Interviewer: The target is an acyl-CoA thioester hydrolase, or possibly one domain of it: MFKTTVTPRFGDVDGLKHVNNIVPAIWFEQARNPLFEIFVPDFDLSYEKWNLIMVRTEFDFVGQMYLGMDVEIRSYISKIGNSSFTMYQEAWQNGKLAVKGKAVAVHYDFVNQKSVPIPDSIREKLMEHFIEGID

The starting binder is a nanobody: QVQLVESGGGSVQAGGSLRLSCAASGYTYGIVAMAWFRQAPGKGDERVAVISSTSGRTNYADSVKGRFTISQDNAKNTVYLQMNSLKPEDTALYYCASLSPQLLKPPEINWGQGTQVTVSS

This is the structural model for those sequences.
């Protein structure tokens, strides 16, 4: 499991002083960086070496978040398929779960434009962050 | 959507030092890495240094190892290139880049316009 701490900014809240629903999507995107580094350890900027494509994101908003308190993002792997995997993320503030998120990524060959199997060595690293019981 | 602005270029004698800055603005939350590239007259682009935005892990071209250092200030969304022991061969347009993953597309690479570095013998 990876942890990322974010601090809500004044621009992140609406007129009701709640964090806007789009803001957790931004935080979850940033919190996925350690997982992408498993696949692209050098962050090579060539298209030949980049090998992930994002295909789905979804969110469940189960509580409100506010200014003045940090938010902890918890990031896990919840499913590993042949060529795809699901990242599961939670946003916590003041000990309360506020947002759940899922994101699906595909191991992808951009040169040949097709999905490819996740290598066993990468699969082992993903399993280090695995969480069971997520639908 | 990400704008990159470089600064700190100029002219310096061989053996000297310069520090380049690259300030990122706009949608910076998706940036996973930042890099410095250079283009010397009559030559192709060379990736000089890269830094992971999350881990801070770095990588350097062999031509600059031990002389150049990439660093970042996440609070200011800024990366730096400290260039020491400069050689005439380091003369180039230096520009920064950011890497952002995208939905259903190859990663977005955003480029700055560059800052000129000239090293006199």
């Amino acid at each position: 499991m990876f942890k990322t701490t974010v601090t809500p900014r004044f621009g992140d809240v609406d007129g009701l002083k709640h964090v806007n629903n789009i803001v957790p999507a931004i935080w979850f995107e940033q919190a996925r960086n350690p997982l992408f580094e498993i696949f692209v350890p050098d962050f090579d900027l060539s298209y030949e070496k980049w090998n992930l494509i994002m295909v789905r994101t979804e969110f469940d908003f189960v509580g409100q978040m506010y200014l003045g308190m940090d938010v902890e993002i918890r990031s896990y792997i919840s499913k590993i398929g042949n060529s795809s995997f699901t990242m599961y993320q939670e946003a916590w503030q003041n000990g309360k779960l506020a947002v759940k998120g899922k994101a699906v990524a595909v191991h992808y060959d951009f040169v040949n434009q097709k999905s490819v199997p996740i290598p066993d060595s990468i699969r082992e690293k993903l399993m280090e962050h695995f969480i069971e019981g997520i639908d | 959507q990400v704008q990159l602005v470089e600064s700190g270029g100029g002219s310096v004698q061989a053996g000297g030092s310069l520090r380049l800055s690259c300030a990122a603005s706009g949608y910076t939350y998706g940036i996973v890495a930042m890099a410095w590239f250079r283009q010397a007259p009559g030559k192709g682009d060379e990736r000089v240094a890269v830094i992971s935005s999350t881990s801070g892990r770095t990588n350097y071209a062999d031509s600059v190892k031990g002389r150049f250092t990439i660093s970042q200030d996440n609070a200011k969304n800024t990366v730096y290139l400290q260039m020491n022991s400069l050689k005439p061969e380091d003369t180039a347009l230096y520009y920064c880049a950011s890497l952002s993953p995208q939905l259903l597309k190859p990663p977005e690479i955003n480029w700055g316009q560059g800052t000129q570095v000239t090293v006199s013998s």

How does it sit on the target?

Designer: The model cannot place it with confidence. All structures here are computed, so every effect on binding is a prediction rather than a measurement. Numbering runs sequentially along each chain, not by an antibody scheme.

Interviewer: With that design as the reference, how would binding shift if the binder took on S52H in CDR2?

Designer: It would probably not shift. The binding position stays uncertain, so there are no reliable contacts to compare. The reference keeps Ser52.

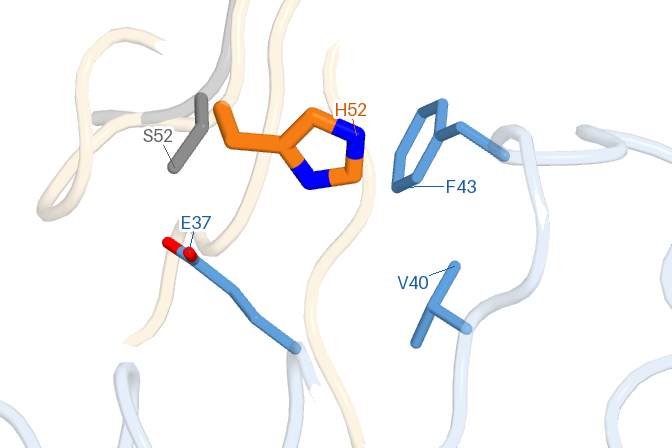
S52H near target Glu37, Val40 and Phe43, with the old side chain gray, the new one orange and target residues blue. These views use one predicted model apiece and draw its polar contacts as dashes; only those that persist from model to model count as bonds in the text.

Interviewer: Would you call S52G a stronger or weaker binder?

Designer: Stronger, by prediction. A pose now emerges, with Gly52 grazing the target's Glu37 and Phe43. Removing the side chain may let CDR2 settle closer. This becomes the reference.

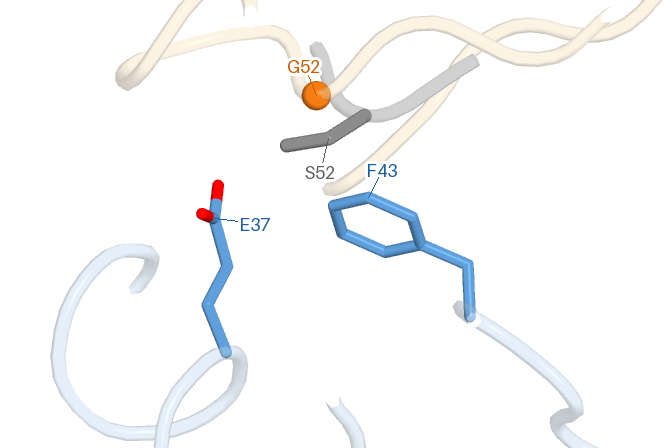
S52G with target Glu37 and Phe43.

Interviewer: Would G52T disrupt binding?

Designer: Yes, predicted binding weakens. Threonine presses more fully against Glu37 and Phe43, but the binder's Thr54 loses its hydrogen bond to target Asn33, and binder Tyr29 leaves target Arg9. A side chain here seems to displace neighboring contacts. Gly52 stays.

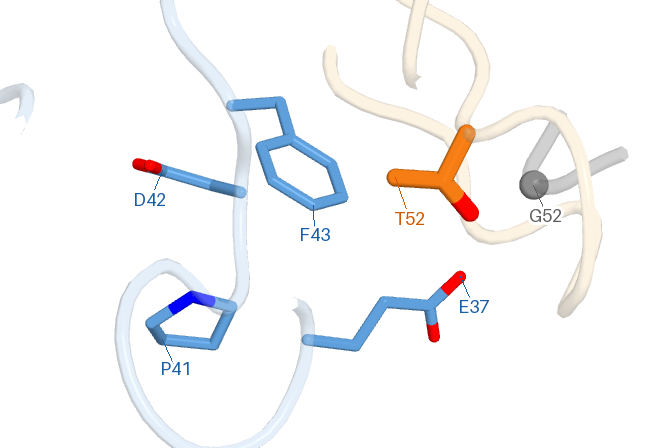
G52T with target Glu37, Pro41, Asp42 and Phe43.

Interviewer: Does V32F, in CDR1, make the binder stick better?

Designer: Yes, predicted binding improves greatly. Valine contacts the target's helical Asn33 and Phe36. Phenylalanine keeps those and reaches Glu37, Val40, Phe43 and Trp50, apparently filling an aromatic-rich hollow. In CDR3, Leu103 also picks up target Val55, and Ile109 target Ser46. This is the new reference.

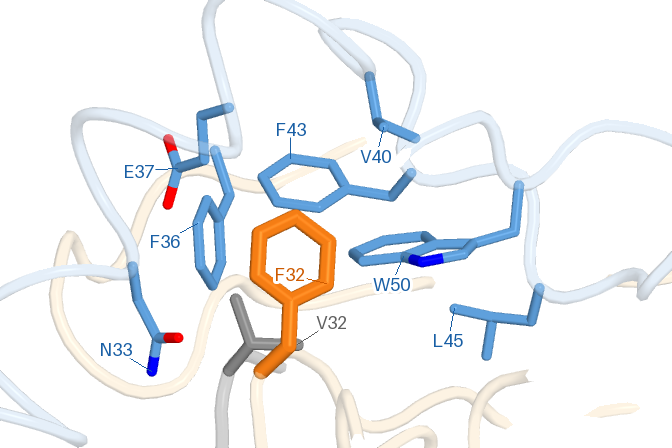
V32F with target Asn33, Phe36, Glu37, Val40, Phe43, Leu45 and Trp50.

Interviewer: How would binding shift with G30T, also in CDR1?

Designer: It would likely weaken. Glycine only brushes the target's Glu29. Threonine rests against it, but binder Tyr27 loses its hydrogen bond to that glutamate, and binder Tyr29 comes off target Gln30. The added bulk probably crowds the loop, so Gly30 stays.

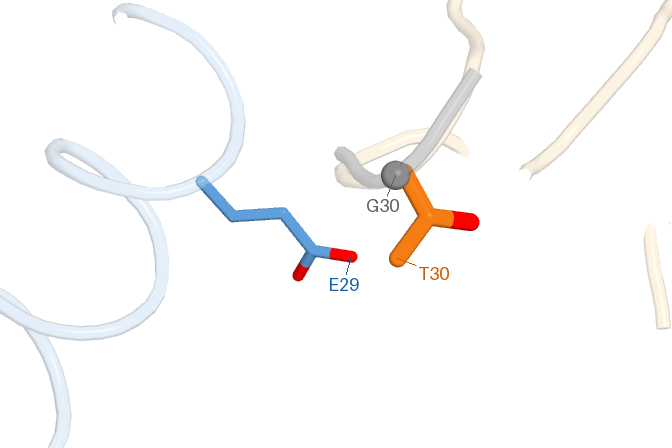
G30T with target Glu29.

Interviewer: Would P107F, in CDR3, give a stronger or weaker binder?

Designer: Much weaker, the model predicts. Proline lies against the target's Tyr47 and Trp50; phenylalanine trades Tyr47 for Leu45. Binder Leu99 also loses Trp50, and the CDR1 tyrosines lose their contacts with target Glu29 and Gln30. Proline's compact, rigid ring may keep the binder properly seated, and it is retained.

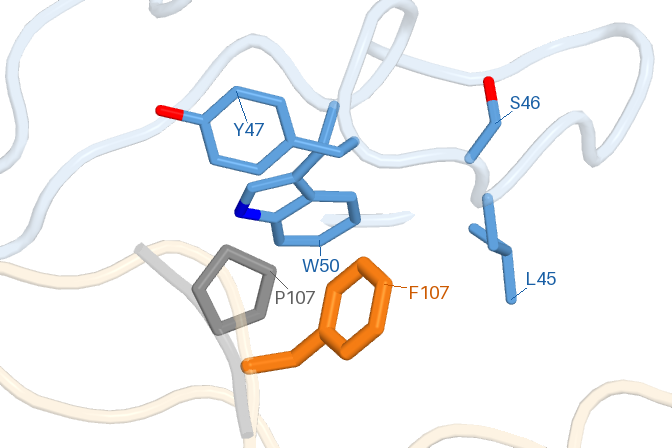
P107F with target Leu45, Ser46, Tyr47 and Trp50.

Interviewer: Would F32I disrupt binding?

Designer: Yes, severely, in the prediction. Of the target residues around the phenyl ring, isoleucine keeps only Asn33, and binder Tyr27 again loses its bond to Glu29. Hydrophobicity alone appears insufficient: like valine, isoleucine lacks the ring's reach. Phe32 stays.

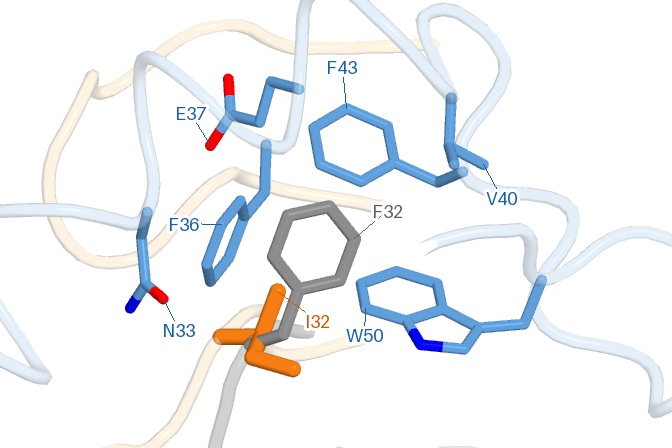
F32I with target Asn33, Phe36, Glu37, Val40, Phe43 and Trp50.

Interviewer: Does L104G, in CDR3, help the binder stick?

Designer: Yes, it is expected to improve binding. Leucine's packing on target Val55 disappears, while the backbone-to-backbone hydrogen bond with Met54, in a target strand, survives. The contacts don't explain the gain, though a smaller residue might ease the approach to that strand. The reference now carries Gly104.

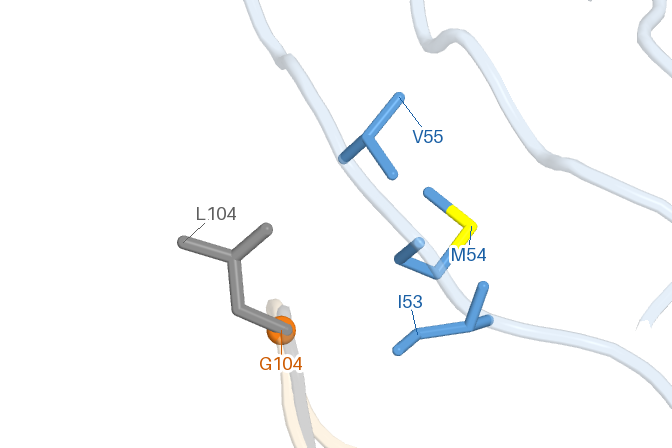
L104G with target Ile53, Met54 and Val55.

Interviewer: How would binding shift with G30I?

Designer: It would likely weaken. Where glycine skims the target's Glu29, isoleucine lies against both Glu29 and Ile26. Yet binder Tyr29 loses Ile26 and, as with threonine, Tyr27 loses its hydrogen bond. Both branched side chains seem to gain contact at their neighbors' expense. Gly30 remains.

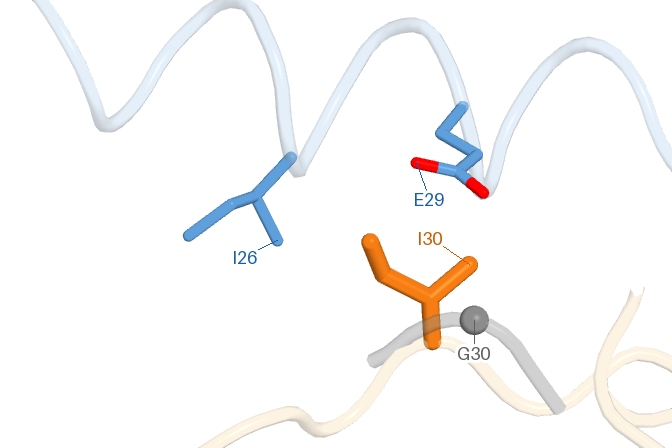
G30I with target Ile26 and Glu29.

Interviewer: Is A33I, in CDR1, stronger or weaker?

Designer: Weaker, as modeled. Isoleucine keeps alanine's contact with target Phe43 and adds Leu45, which binder Phe37 now also meets. However, binder Ile109 loses target Ser46. The extra bulk may shift how this target loop fits, so Ala33 stays.

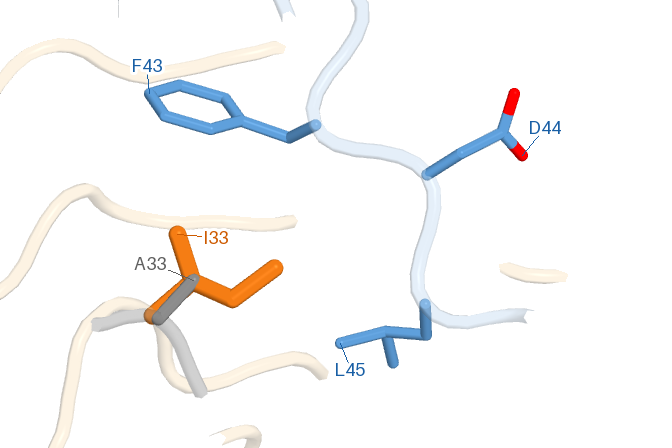
A33I with target Phe43, Asp44 and Leu45.

Interviewer: Would G104A disrupt binding?

Designer: No, predicted binding looks undisturbed. Alanine makes the same backbone hydrogen bond to target Met54. Since leucine fares less well than glycine and alanine about equally, smallness seems to matter more than glycine's flexibility. The reference keeps Gly104.

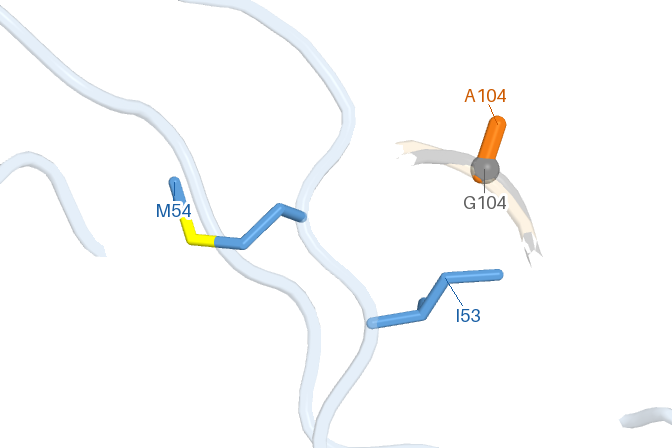
G104A with target Ile53 and Met54.

Interviewer: Does P106I, in CDR3, make it stick better?

Designer: No, predicted binding is far worse. Both residues lie against the target's Tyr47 and Phe110, so the contacts give no explanation. Proline restricts the backbone and may hold CDR3 in a useful shape. It stays.

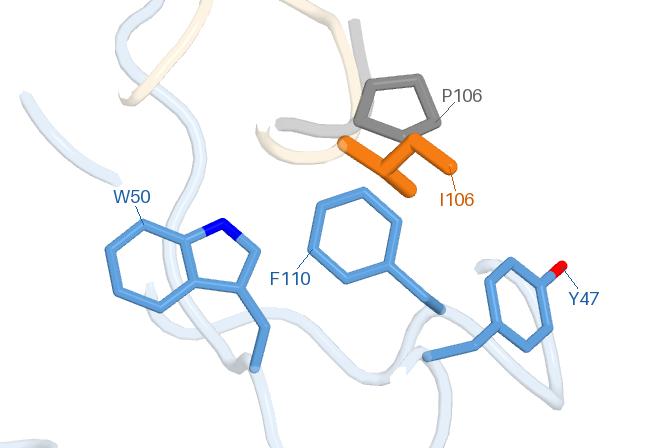
P106I with target Tyr47, Trp50 and Phe110.

Interviewer: How would binding shift with I109T, further along CDR3?

Designer: It would likely weaken. Isoleucine covers the target's Ser46 and Tyr47, whereas the smaller, more polar threonine makes no lasting contact. New packing between framework Arg47 of the binder and target Phe43 apparently fails to compensate. Ile109 is kept.

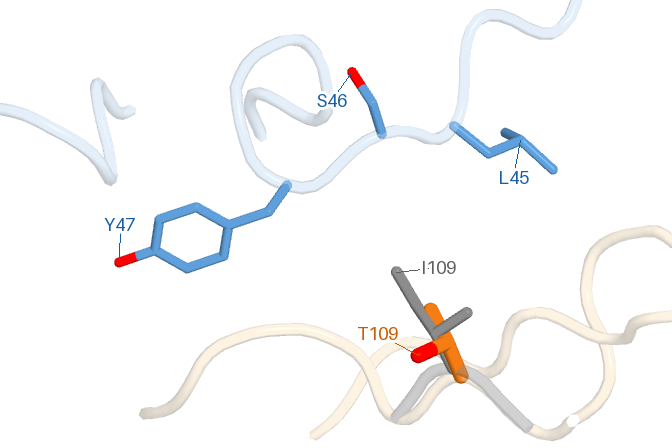
I109T with target Leu45, Ser46 and Tyr47.

Interviewer: Would you call I31L, in CDR1, stronger or weaker?

Designer: Weaker, by prediction. Either residue hydrogen-bonds through its backbone to target Asn33, and binder Thr54 even gains packing there. The contacts leave the drop unexplained; perhaps isoleucine better supports the loop's own shape. Ile31 stays.

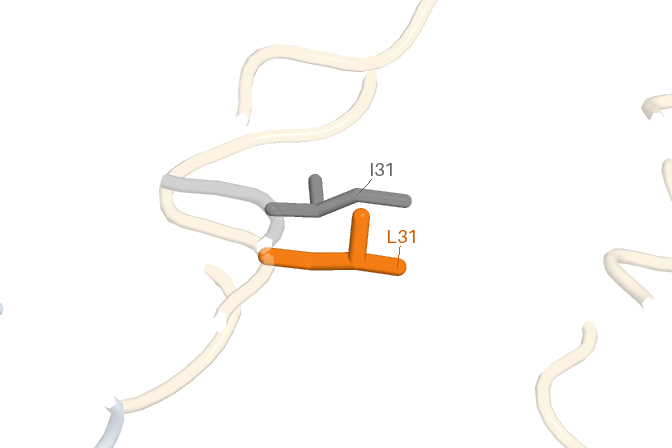
I31L, with no target residue close enough to be drawn.

Interviewer: Would Y29W, in the same loop, disrupt binding?

Designer: Yes, modeled binding declines. Tryptophan reproduces tyrosine's packing on target Ile26 and Gln30, and its backbone hydrogen bond to Gln30. The larger ring finds no new partner, but the contacts do not reveal why it loses. Tyr29 remains.

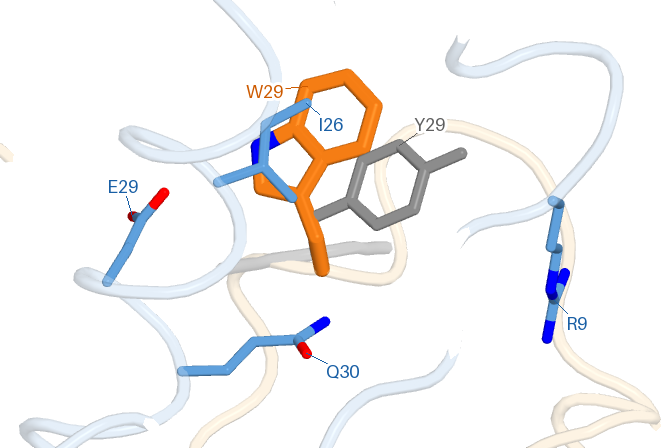
Y29W with target Arg9, Ile26, Glu29 and Gln30.

Interviewer: With Gly104 now in the reference, does F32I make the binder stick better?

Designer: No, predicted binding is again far worse. This time isoleucine holds target Asn33, Phe36 and Trp50, but gives up Glu37, Val40 and Phe43. Binder Pro101 also loses Trp50, and Ile109 loses Ser46. The ring appears important in both backgrounds, and Phe32 stays.

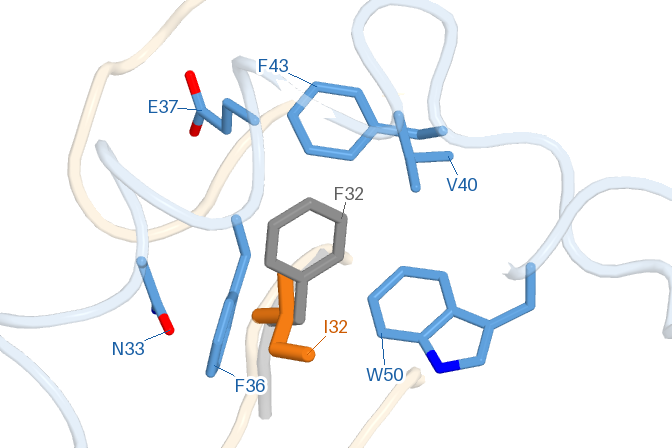
F32I in the Gly104 background, with target Asn33, Phe36, Glu37, Val40, Phe43 and Trp50.

Interviewer: Which design comes out best overall?

Designer: The one carrying S52G, V32F and L104G, which has a confidently modeled interface and is predicted to bind far better than the start: QVQLVESGGGSVQAGGSLRLSCAASGYTYGIFAMAWFRQAPGKGDERVAVIGSTSGRTNYADSVKGRFTISQDNAKNTVYLQMNSLKPEDTALYYCASLSPQLGKPPEINWGQGTQVTVSS

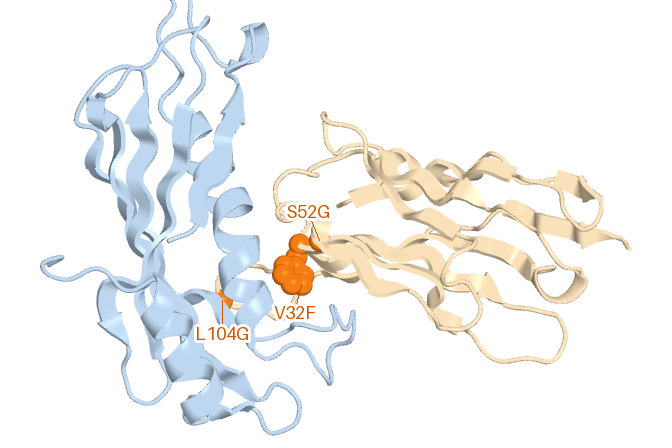
The final complex, with the target pale blue, the binder pale orange and the side chains that differ from the start as orange spheres.

Interviewer: What does this target want from a binder?

Designer: The predictions favor an aromatic ring at binder position 32, reaching target Phe36, Phe43 and Trp50. They favor Pro106 and Pro107 against target Tyr47, with hydrophobic Ile109 alongside. Binder Leu99 and Pro101 also cover Trp50, though neither is varied here.

Polar contacts surround that core in the model. Binder Tyr27 bonds to target Glu29, the backbones of Tyr29 and Ile31 to target Gln30 and Asn33, and Thr54 to both of those. Binder Ser55 and Arg57 engage target Glu37, the arginine through a salt bridge.

Elsewhere the predictions favor small residues: glycine at binder positions 30 and 52, alanine at 33, and glycine or alanine at 104, where the backbone bonds to target Met54. They argue against adding bulk at those sites, replacing either proline, shrinking Phe32 or Ile109, and even the conservative I31L and Y29W. A substitution that touches more of the target can still lower predicted binding, often while its neighbors lose their hold.